# Changing a nanobody against FabZ

The target is the 3-hydroxyacyl-[acyl-carrier-protein] dehydratase FabZ from Shewanella denitrificans.

Target sequence: MSNQLNTMDIKEILKYLPHRYPFLLIDRVLDFTRGESLHAIKNVTINEPFFQGHFPVQPVMPGVLILEAMAQATGLLAFKTMSEEPSPNVLYYFAGIDKARFKRVVGPGDQIHFHVKMIKERRGIGVFIGEAYVDGELACSAEIMCARREISK

Starting nanobody, numbered sequentially along the chain: QVQLQESGGGLVQAGGSLRLSCAASGSSIVYYSFGWYRQAPGKQRELLASISPTGYTKYADSVKDRFTISRDNAKNTVYLQINSLKPEDTAVYYCNSGDEFDDDEDGTYWGQGTQVTVSS

Computed backbone of the complex, before any changes:
């Protein structure tokens, strides 16, 4: 009872993120703490649509898509931190990236573990540190800014 | 430039526990990773645990079930909880701030250490 994890399966994720195939890149949330951190995963398979073009001779997940998946994880943390319920009228836009580093190639068969932490929020802009691990090795790190935008309908 | 100060060591009976602290000054620790090391007399310094800026942790197999590293960015402090202590855990314990996510090799800083002595 005291060690309950805050998980989200794909059905729950779909309530918060507007992304759909082929842009939805988070499979599951394994745990989160409101206002603090979130741990999510993506399973990278040979069937990913981006391997058709990146690259025909060798499947390598584009680093910018690792960053996109990381940003989706920060969006989930932002939603869970700022709202008790999903809201179809709120989006978190990718507002900036800083300090991005790529330290390991990611490919088919890898499971990426995203660890994101909110470091500050003001005026609808959240600032996060994100890290992506594969097999316990850091593959990507970045500072990510997401901007909250309320939209009509 | 970060400066590190360890505390919380001391004399403890076997089976006991201590919480070591690594207080940082000069810079916020938000972007830094940290490691706890120990060195017994005549032995090489060994890495026990590390924690990344997001809280991702790793542990040496020898301490995995007994030691817990944590960080509190608001207090600018990193902790090592050391439980079920054995006489062989007797050593000077050091915290280190290194950032393997940064290309700058000058980001490595060490504290002065705190002595842990475990009596049988």
């Amino acid at each position: 009872m005291s060690n309950q994890l805050n998980t989200m399966d794909i059905k729950e994720i779909l309530k918060y993120l507007p992304h759909r195939y082929p842009f939805l890149l988070i499979d599951r949330v394994l745990d989160f703490t409101r206002g603090e951190s979130l741990h999510a995963i993506k399973n990278v398979t040979i069937n990913e649509p981006f391997f058709q073009g990146h690259f025909p001779v060798q499947p390598v997940m584009p680093g910018v898509l690792i960053l996109e998946a990381m940003a989706q994880a920060t969006g989930l943390l932002a939603f869970k931190t700022m709202s008790e319920e999903p809201s179809p009228n709120v989006l978190y836009y990718f507002a900036g990236i800083d300090k991005a580093r790529f330290k390991r190639v990611v490919g088919p068969g890898d499971q990426i573990h995203f660890h994101v932490k909110m470091i500050k929020e003001r005026r609808g802009i959240g600032v996060f540190i994100g890290e992506a691990y594969v097999d316990g090795e850091l593959a990507c790190s970045a500072e990510i800014m997401c901007a909250r935008r309320e939209i009509s309908k | 430039q970060v400066q590190l100060q360890e505390s919380g060591g001391g004399l403890v009976q076997a089976g006991g526990s201590l919480r070591l602290s690594c207080a940082a000054s000069g810079s916020s620790i938000v972007y830094y990773s940290f490691g706890w090391y120990r060195q017994a007399p005549g032995k090489q310094r060994e890495l026990l645990a590390s924690i990344s800026p997001t809280g991702y942790t790793k542990y040496a197999d020898s301490v995995k079930d007994r030691f817990t590293i944590s960080r509190d960015n608001a207090k600018n402090t990193v902790y090592l909880q050391i439980n079920s202590l054995k006489p062989e855990d007797t050593a000077v314990y050091y915290c280190n701030s290194g950032d393997e996510f940064d290309d700058d090799e000058d980001g490595t800083y060490w504290g002065q250490g705190t002595q842990v002595t475990v009596s049988s």

Nothing here was measured: every structure and outcome is a computed prediction.

## Round 1: Y31→W and K58→G

How would you characterise binding after the nanobody changes Y31→W and K58→G?

Predicted binding is greatly impaired relative to the parent, the best design so far. In the parent, CDR1's Y31 lies against target I119 and I129 and hydrogen-bonds to E143, while CDR2's K58 hydrogen-bonds to the backbone of target G136. The variant has no reliable placement. Tryptophan lacks the hydroxyl and glycine has no side chain, so either could be responsible.

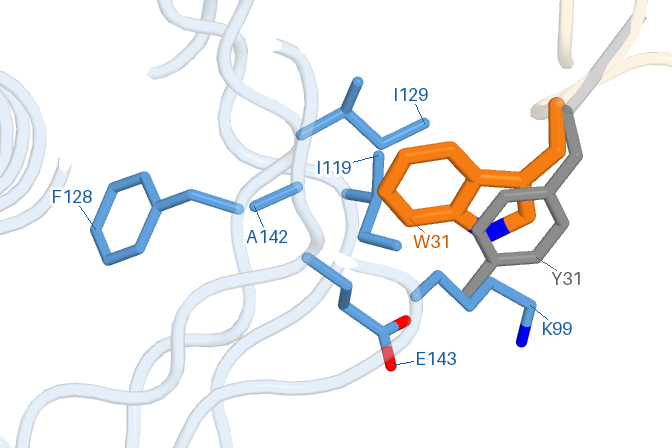
Y31→W overlaid on the parent's pose near target I119, I129 and E143, with the old side chain gray, the new one orange and target residues blue. In every panel, a dashed line is a polar contact in that particular model; some don't hold up in repeat predictions, and the text doesn't count them.

## Round 2: V30→W and T54→K

Would you call V30→W with T54→K a gain or a loss?

Seemingly a large loss, with no dependable binding position predicted. The parent's V30 touches target I119, and its T54 nestles among target H115, I129, G130 and E131, hydrogen-bonding to the last. Both replacements are bigger and may not fit, even though lysine's charge complements E131.

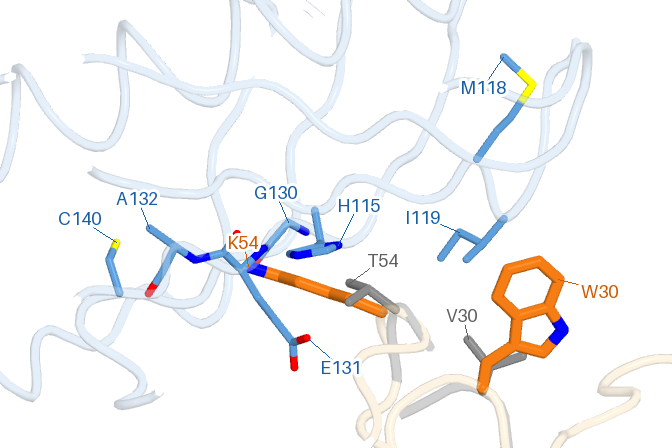
V30→W and T54→K overlaid on the parent's pose near target H115, I119 and E131.

## Round 3: P53→Q and Y56→L

Is binding stronger or weaker with P53→Q and Y56→L?

Much weaker, by prediction, and the docking becomes uncertain. The parent's P53 rests on target I129, and its Y56 meets target H115 and Y133. Glutamine may loosen the loop, while leucine gives up a flat ring beside aromatic partners.

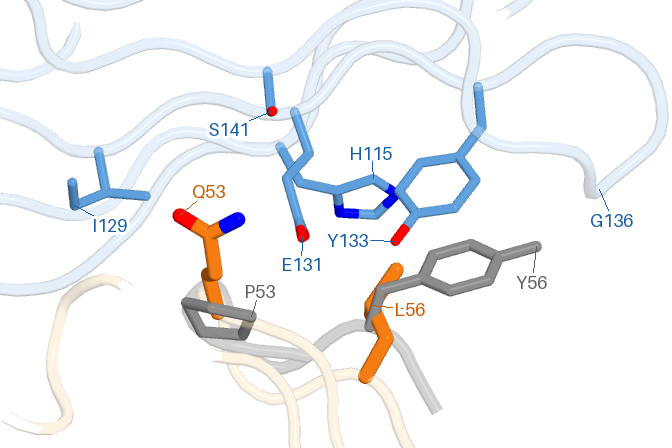
P53→Q and Y56→L with target H115, I129 and Y133.

## Round 4: Y31→N and T54→R

What is the binding outcome of Y31→N and T54→R?

Modelled binding is severely impaired, and no clear arrangement emerges. Asparagine probably cannot cover target I119 and I129 as tyrosine does, and arginine may crowd threonine's spot beside target E131. Their effects cannot be separated here.

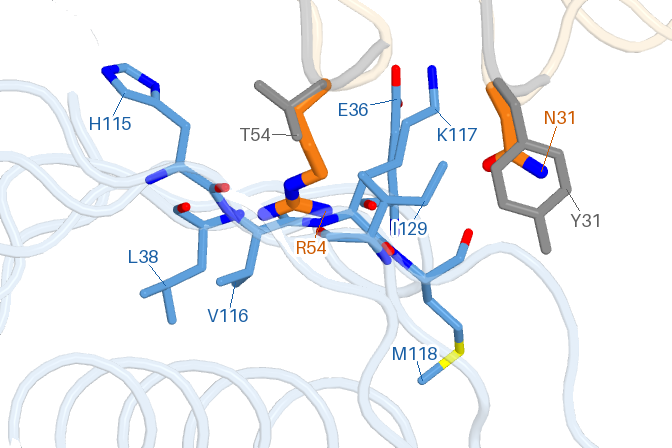
Y31→N and T54→R overlaid on the parent's pose near target H115, K117 and I129.

## Round 5: Y31→R and S33→V

In your view, are Y31→R and S33→V a gain or a loss?

A predicted gain, and this variant becomes the parent. Binder R31 forms a salt bridge with target E143, but leaves the isoleucines and lies against the like-charged target K99. Neither serine nor valine at 33 touches the target steadily. Binder E100, in CDR3, newly meets target E131. This round alone cannot assign the credit.

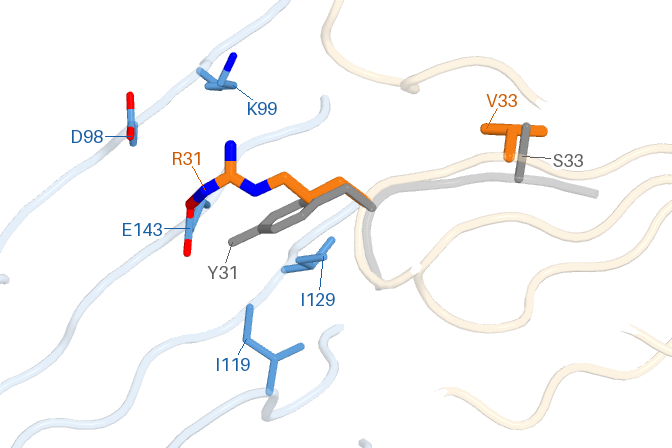
Y31→R and S33→V with target K99, I119, I129 and E143.

## Round 6: S52→R and D103→A

Which word fits binding with S52→R and D103→A, stronger or weaker?

Far weaker in the model, with no trustworthy placement. The parent's S52 hydrogen-bonds to target E131, and its D103 forms a salt bridge with target R101. Alanine cannot make that bridge, and arginine may be too long for serine's place.

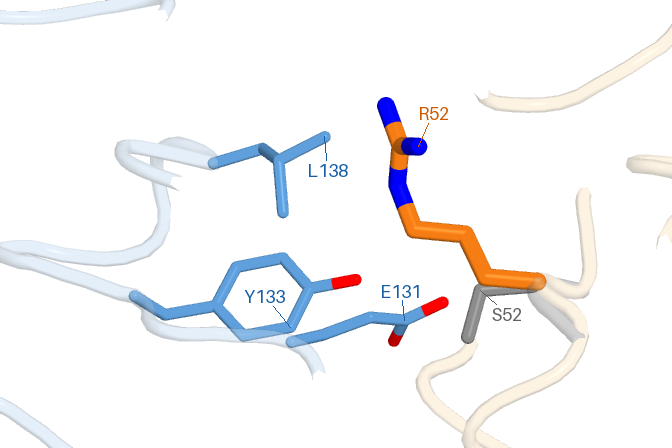
S52→R overlaid on the parent's pose near target E131, Y133 and L138.

## Round 7: Y56→H and E100→M

How would you describe binding after Y56→H and E100→M?

It is predicted to be badly impaired, with the nanobody's position unresolved. The parent's E100 touches target L138 and the like-charged E131, so a neutral methionine could remove repulsion. Histidine, however, offers target H115 and Y133 a smaller, more polar ring than tyrosine, which may be the costlier change.

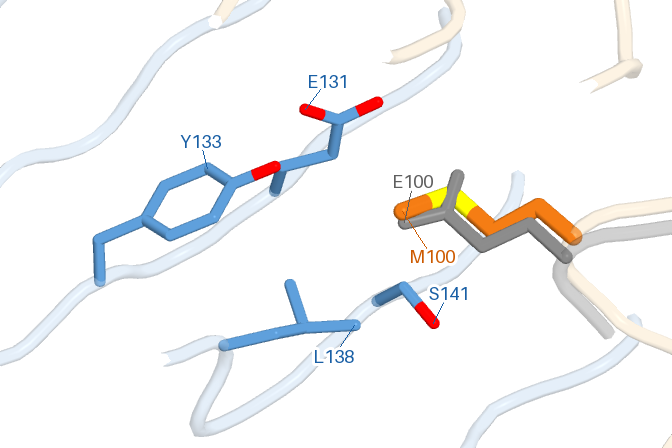
E100→M with target E131, L138 and S141.

## Round 8: Y56→L

Is Y56→L on its own a gain or a loss?

Seemingly a heavy loss, and again the predicted docking is unreliable. With this change isolated, a hydrophobic side chain appears insufficient: target H115 and Y133 probably favor tyrosine's broad ring. Y56→L could therefore account for round 3 by itself.

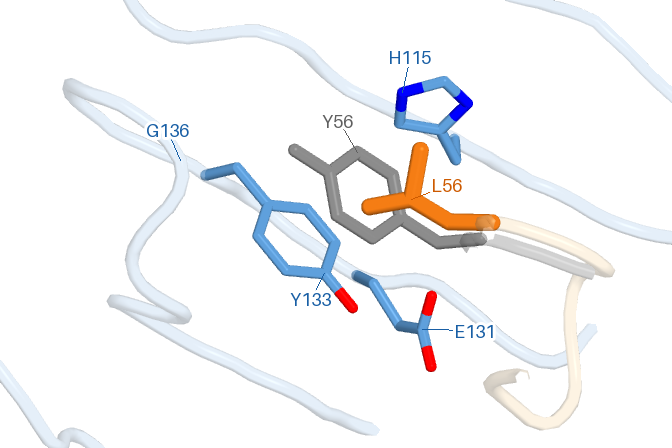
Y56→L with target H115 and Y133.

## Round 9: D103→S

Does D103→S make binding stronger or weaker?

Neither; predicted binding is about equal, and the parent stays. Serine gives up the salt bridge to target R101 and makes no steady contact. Binder E100 also leaves target E131 and L138, so relief of repulsion may offset the loss. This tolerance points to S52→R as the likelier problem in round 6.

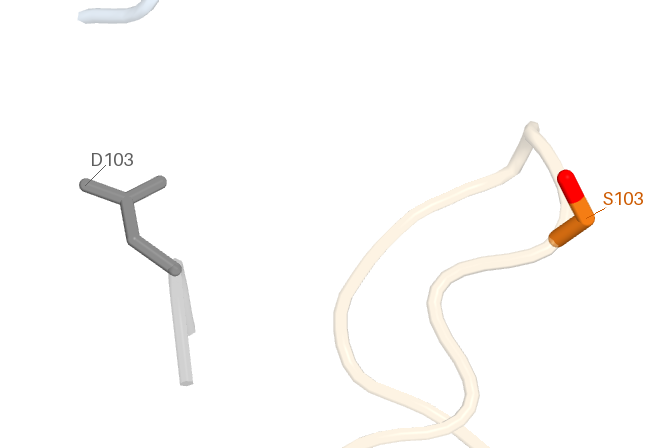
D103→S with the parent overlaid on the new pose, and no target residue close enough to draw.

## Round 10: R31→Y

How would you characterise binding after R31→Y?

Predicted binding improves, making this the new parent. Tyrosine trades the salt bridge with target E143 for a hydrogen bond, regains target I119 and I129, and touches K99 without repulsion.

The design now differs from the start only by S33→V, so that change is favorable by itself and evidently drove round 5. Lacking steady target contact, V33 may act by supporting the binding loops.

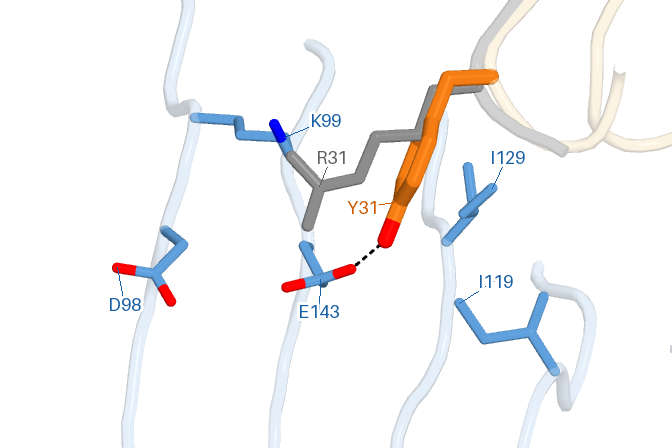
R31→Y with target K99, I119, I129 and E143.

## Round 11: F101→Y

Would you judge F101→Y a gain or a loss?

A large predicted loss. Binder F101 lies against target K99, S141 and A142, with a backbone hydrogen bond to target R101. Tyrosine keeps that bond and the S141 contact and adds a hydrogen bond to target E131, but leaves K99 and A142. Binder Y31 loses K99 too. Accommodating the hydroxyl may shift the ring, costing more than the new bond repays.

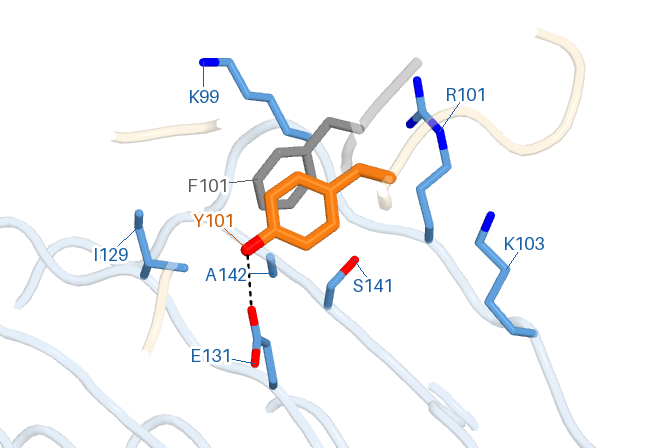
F101→Y with target K99, E131, S141 and A142.

## Round 12: P53→A and Y56→P

Is binding stronger or weaker after P53→A and Y56→P?

Much weaker, as computed, with no settled placement. Alanine offers target I129 less surface, while proline at 56 removes the aromatic ring beside target H115 and Y133 and may distort CDR2. Given round 8, losing Y56 could be enough, so the importance of P53 remains unclear.

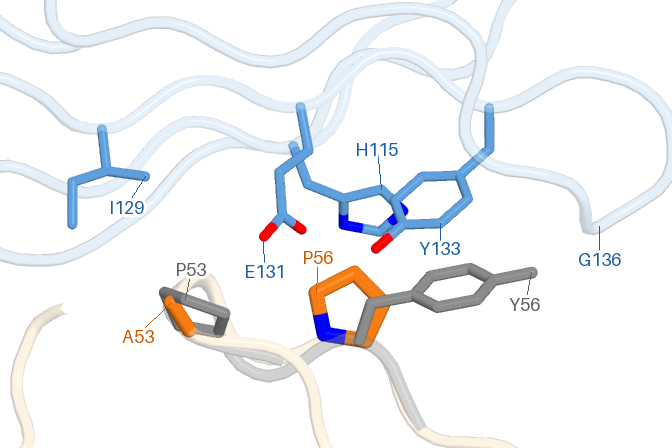
P53→A and Y56→P overlaid on the parent's pose near target H115, I129 and Y133.

## Round 13: Y31→K

What is the binding outcome of Y31→K?

Predicted binding is sharply impaired. Lysine forms a salt bridge with target E143 but loses tyrosine's contacts with target K99, I119 and I129. As with arginine, pairing charges seems a poor exchange for covering this partly hydrophobic patch.

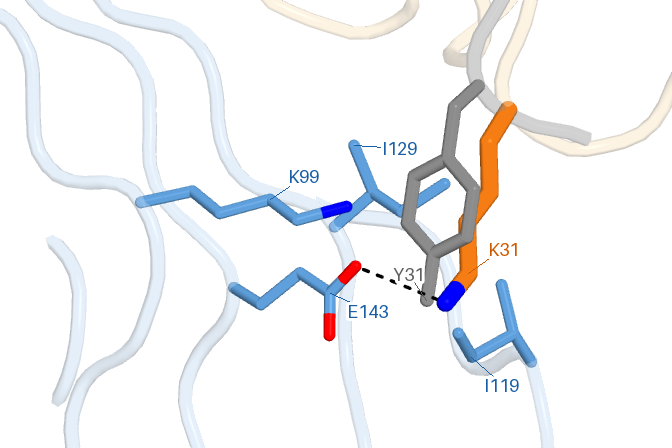
Y31→K with target K99, I119, I129 and E143.

## Round 14: E100→L and D106→N

Do E100→L and D106→N amount to a gain or a loss?

A gain in the prediction, and both enter the parent. Leucine touches target E131 without glutamate's like charge and exchanges target L138 for S141. Binder T54 gains contact with target V116 and a backbone hydrogen bond to E131. Position 106 has no steady contact before or after. Relieved repulsion is a plausible cause, and would point to Y56→H in round 7, but neither change here is tested alone.

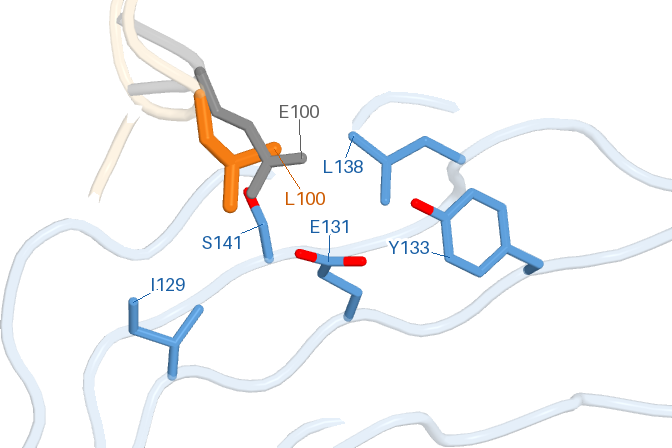
E100→L with target E131, L138 and S141.

## Round 15: T54→A and G98→R

Which word suits binding with T54→A and G98→R, stronger or weaker?

Stronger, by prediction, and both are kept. Alanine stays against target H115, V116 and E131 and retains the backbone hydrogen bond. It gives up threonine's side-chain bond to E131 and its contacts with target K117 and I129. Binder position 98 has no steady contact as glycine or arginine. The contacts do not explain the gain, and neither change can be credited alone.

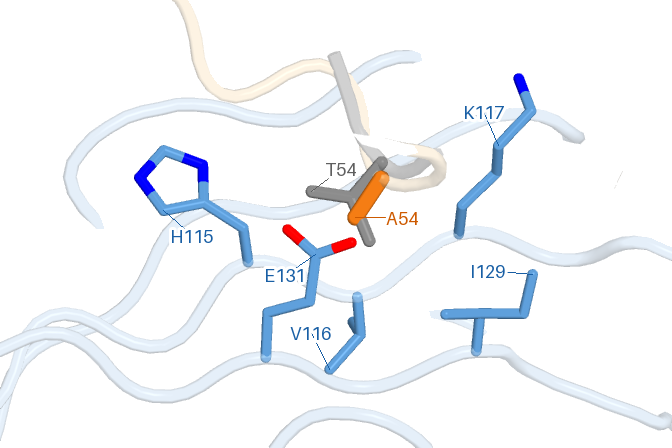
T54→A with target H115, V116 and E131.

## The resulting design

The round 15 variant is the best overall. It carries S33→V, T54→A, G98→R, E100→L and D106→N, and is predicted to bind far better than the start, with a confidently modelled interface.

Final sequence: QVQLQESGGGLVQAGGSLRLSCAASGSSIVYYVFGWYRQAPGKQRELLASISPAGYTKYADSVKDRFTISRDNAKNTVYLQINSLKPEDTAVYYCNSRDLFDDDENGTYWGQGTQVTVSS

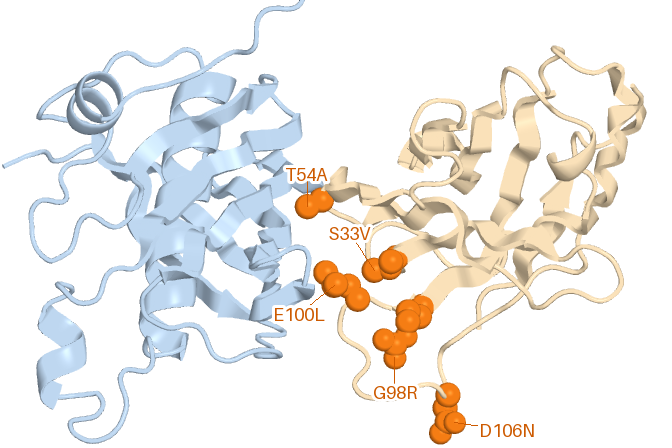
The final complex, with the target pale blue, the binder pale orange and side chains that differ from the start as orange spheres.

## What this target wants from a binder

The predictions favor aromatic side chains across the target's strands: binder Y31 covering I119 and I129 while bonding to E143, Y56 against H115 and Y133, and F101 against K99, S141 and A142.

Around target E131, they favor small residues at binder 52 and 54, with serine and the backbone respectively supplying hydrogen bonds, and probably an uncharged leucine at 100. Valine at 33 helps, apparently indirectly. Binder V30, P53 and K58 keep their contacts but are never tested alone. Binder D103 ends up bridging target R101 and K103, though serine is tolerated in round 9.

The predictions argue against a positive charge at binder 31, losing tyrosine at 56, adding a hydroxyl at 101 and, less certainly, long side chains at 52 or 54. Here, a new salt bridge or hydrogen bond does not appear to repay the loss of a well-seated ring.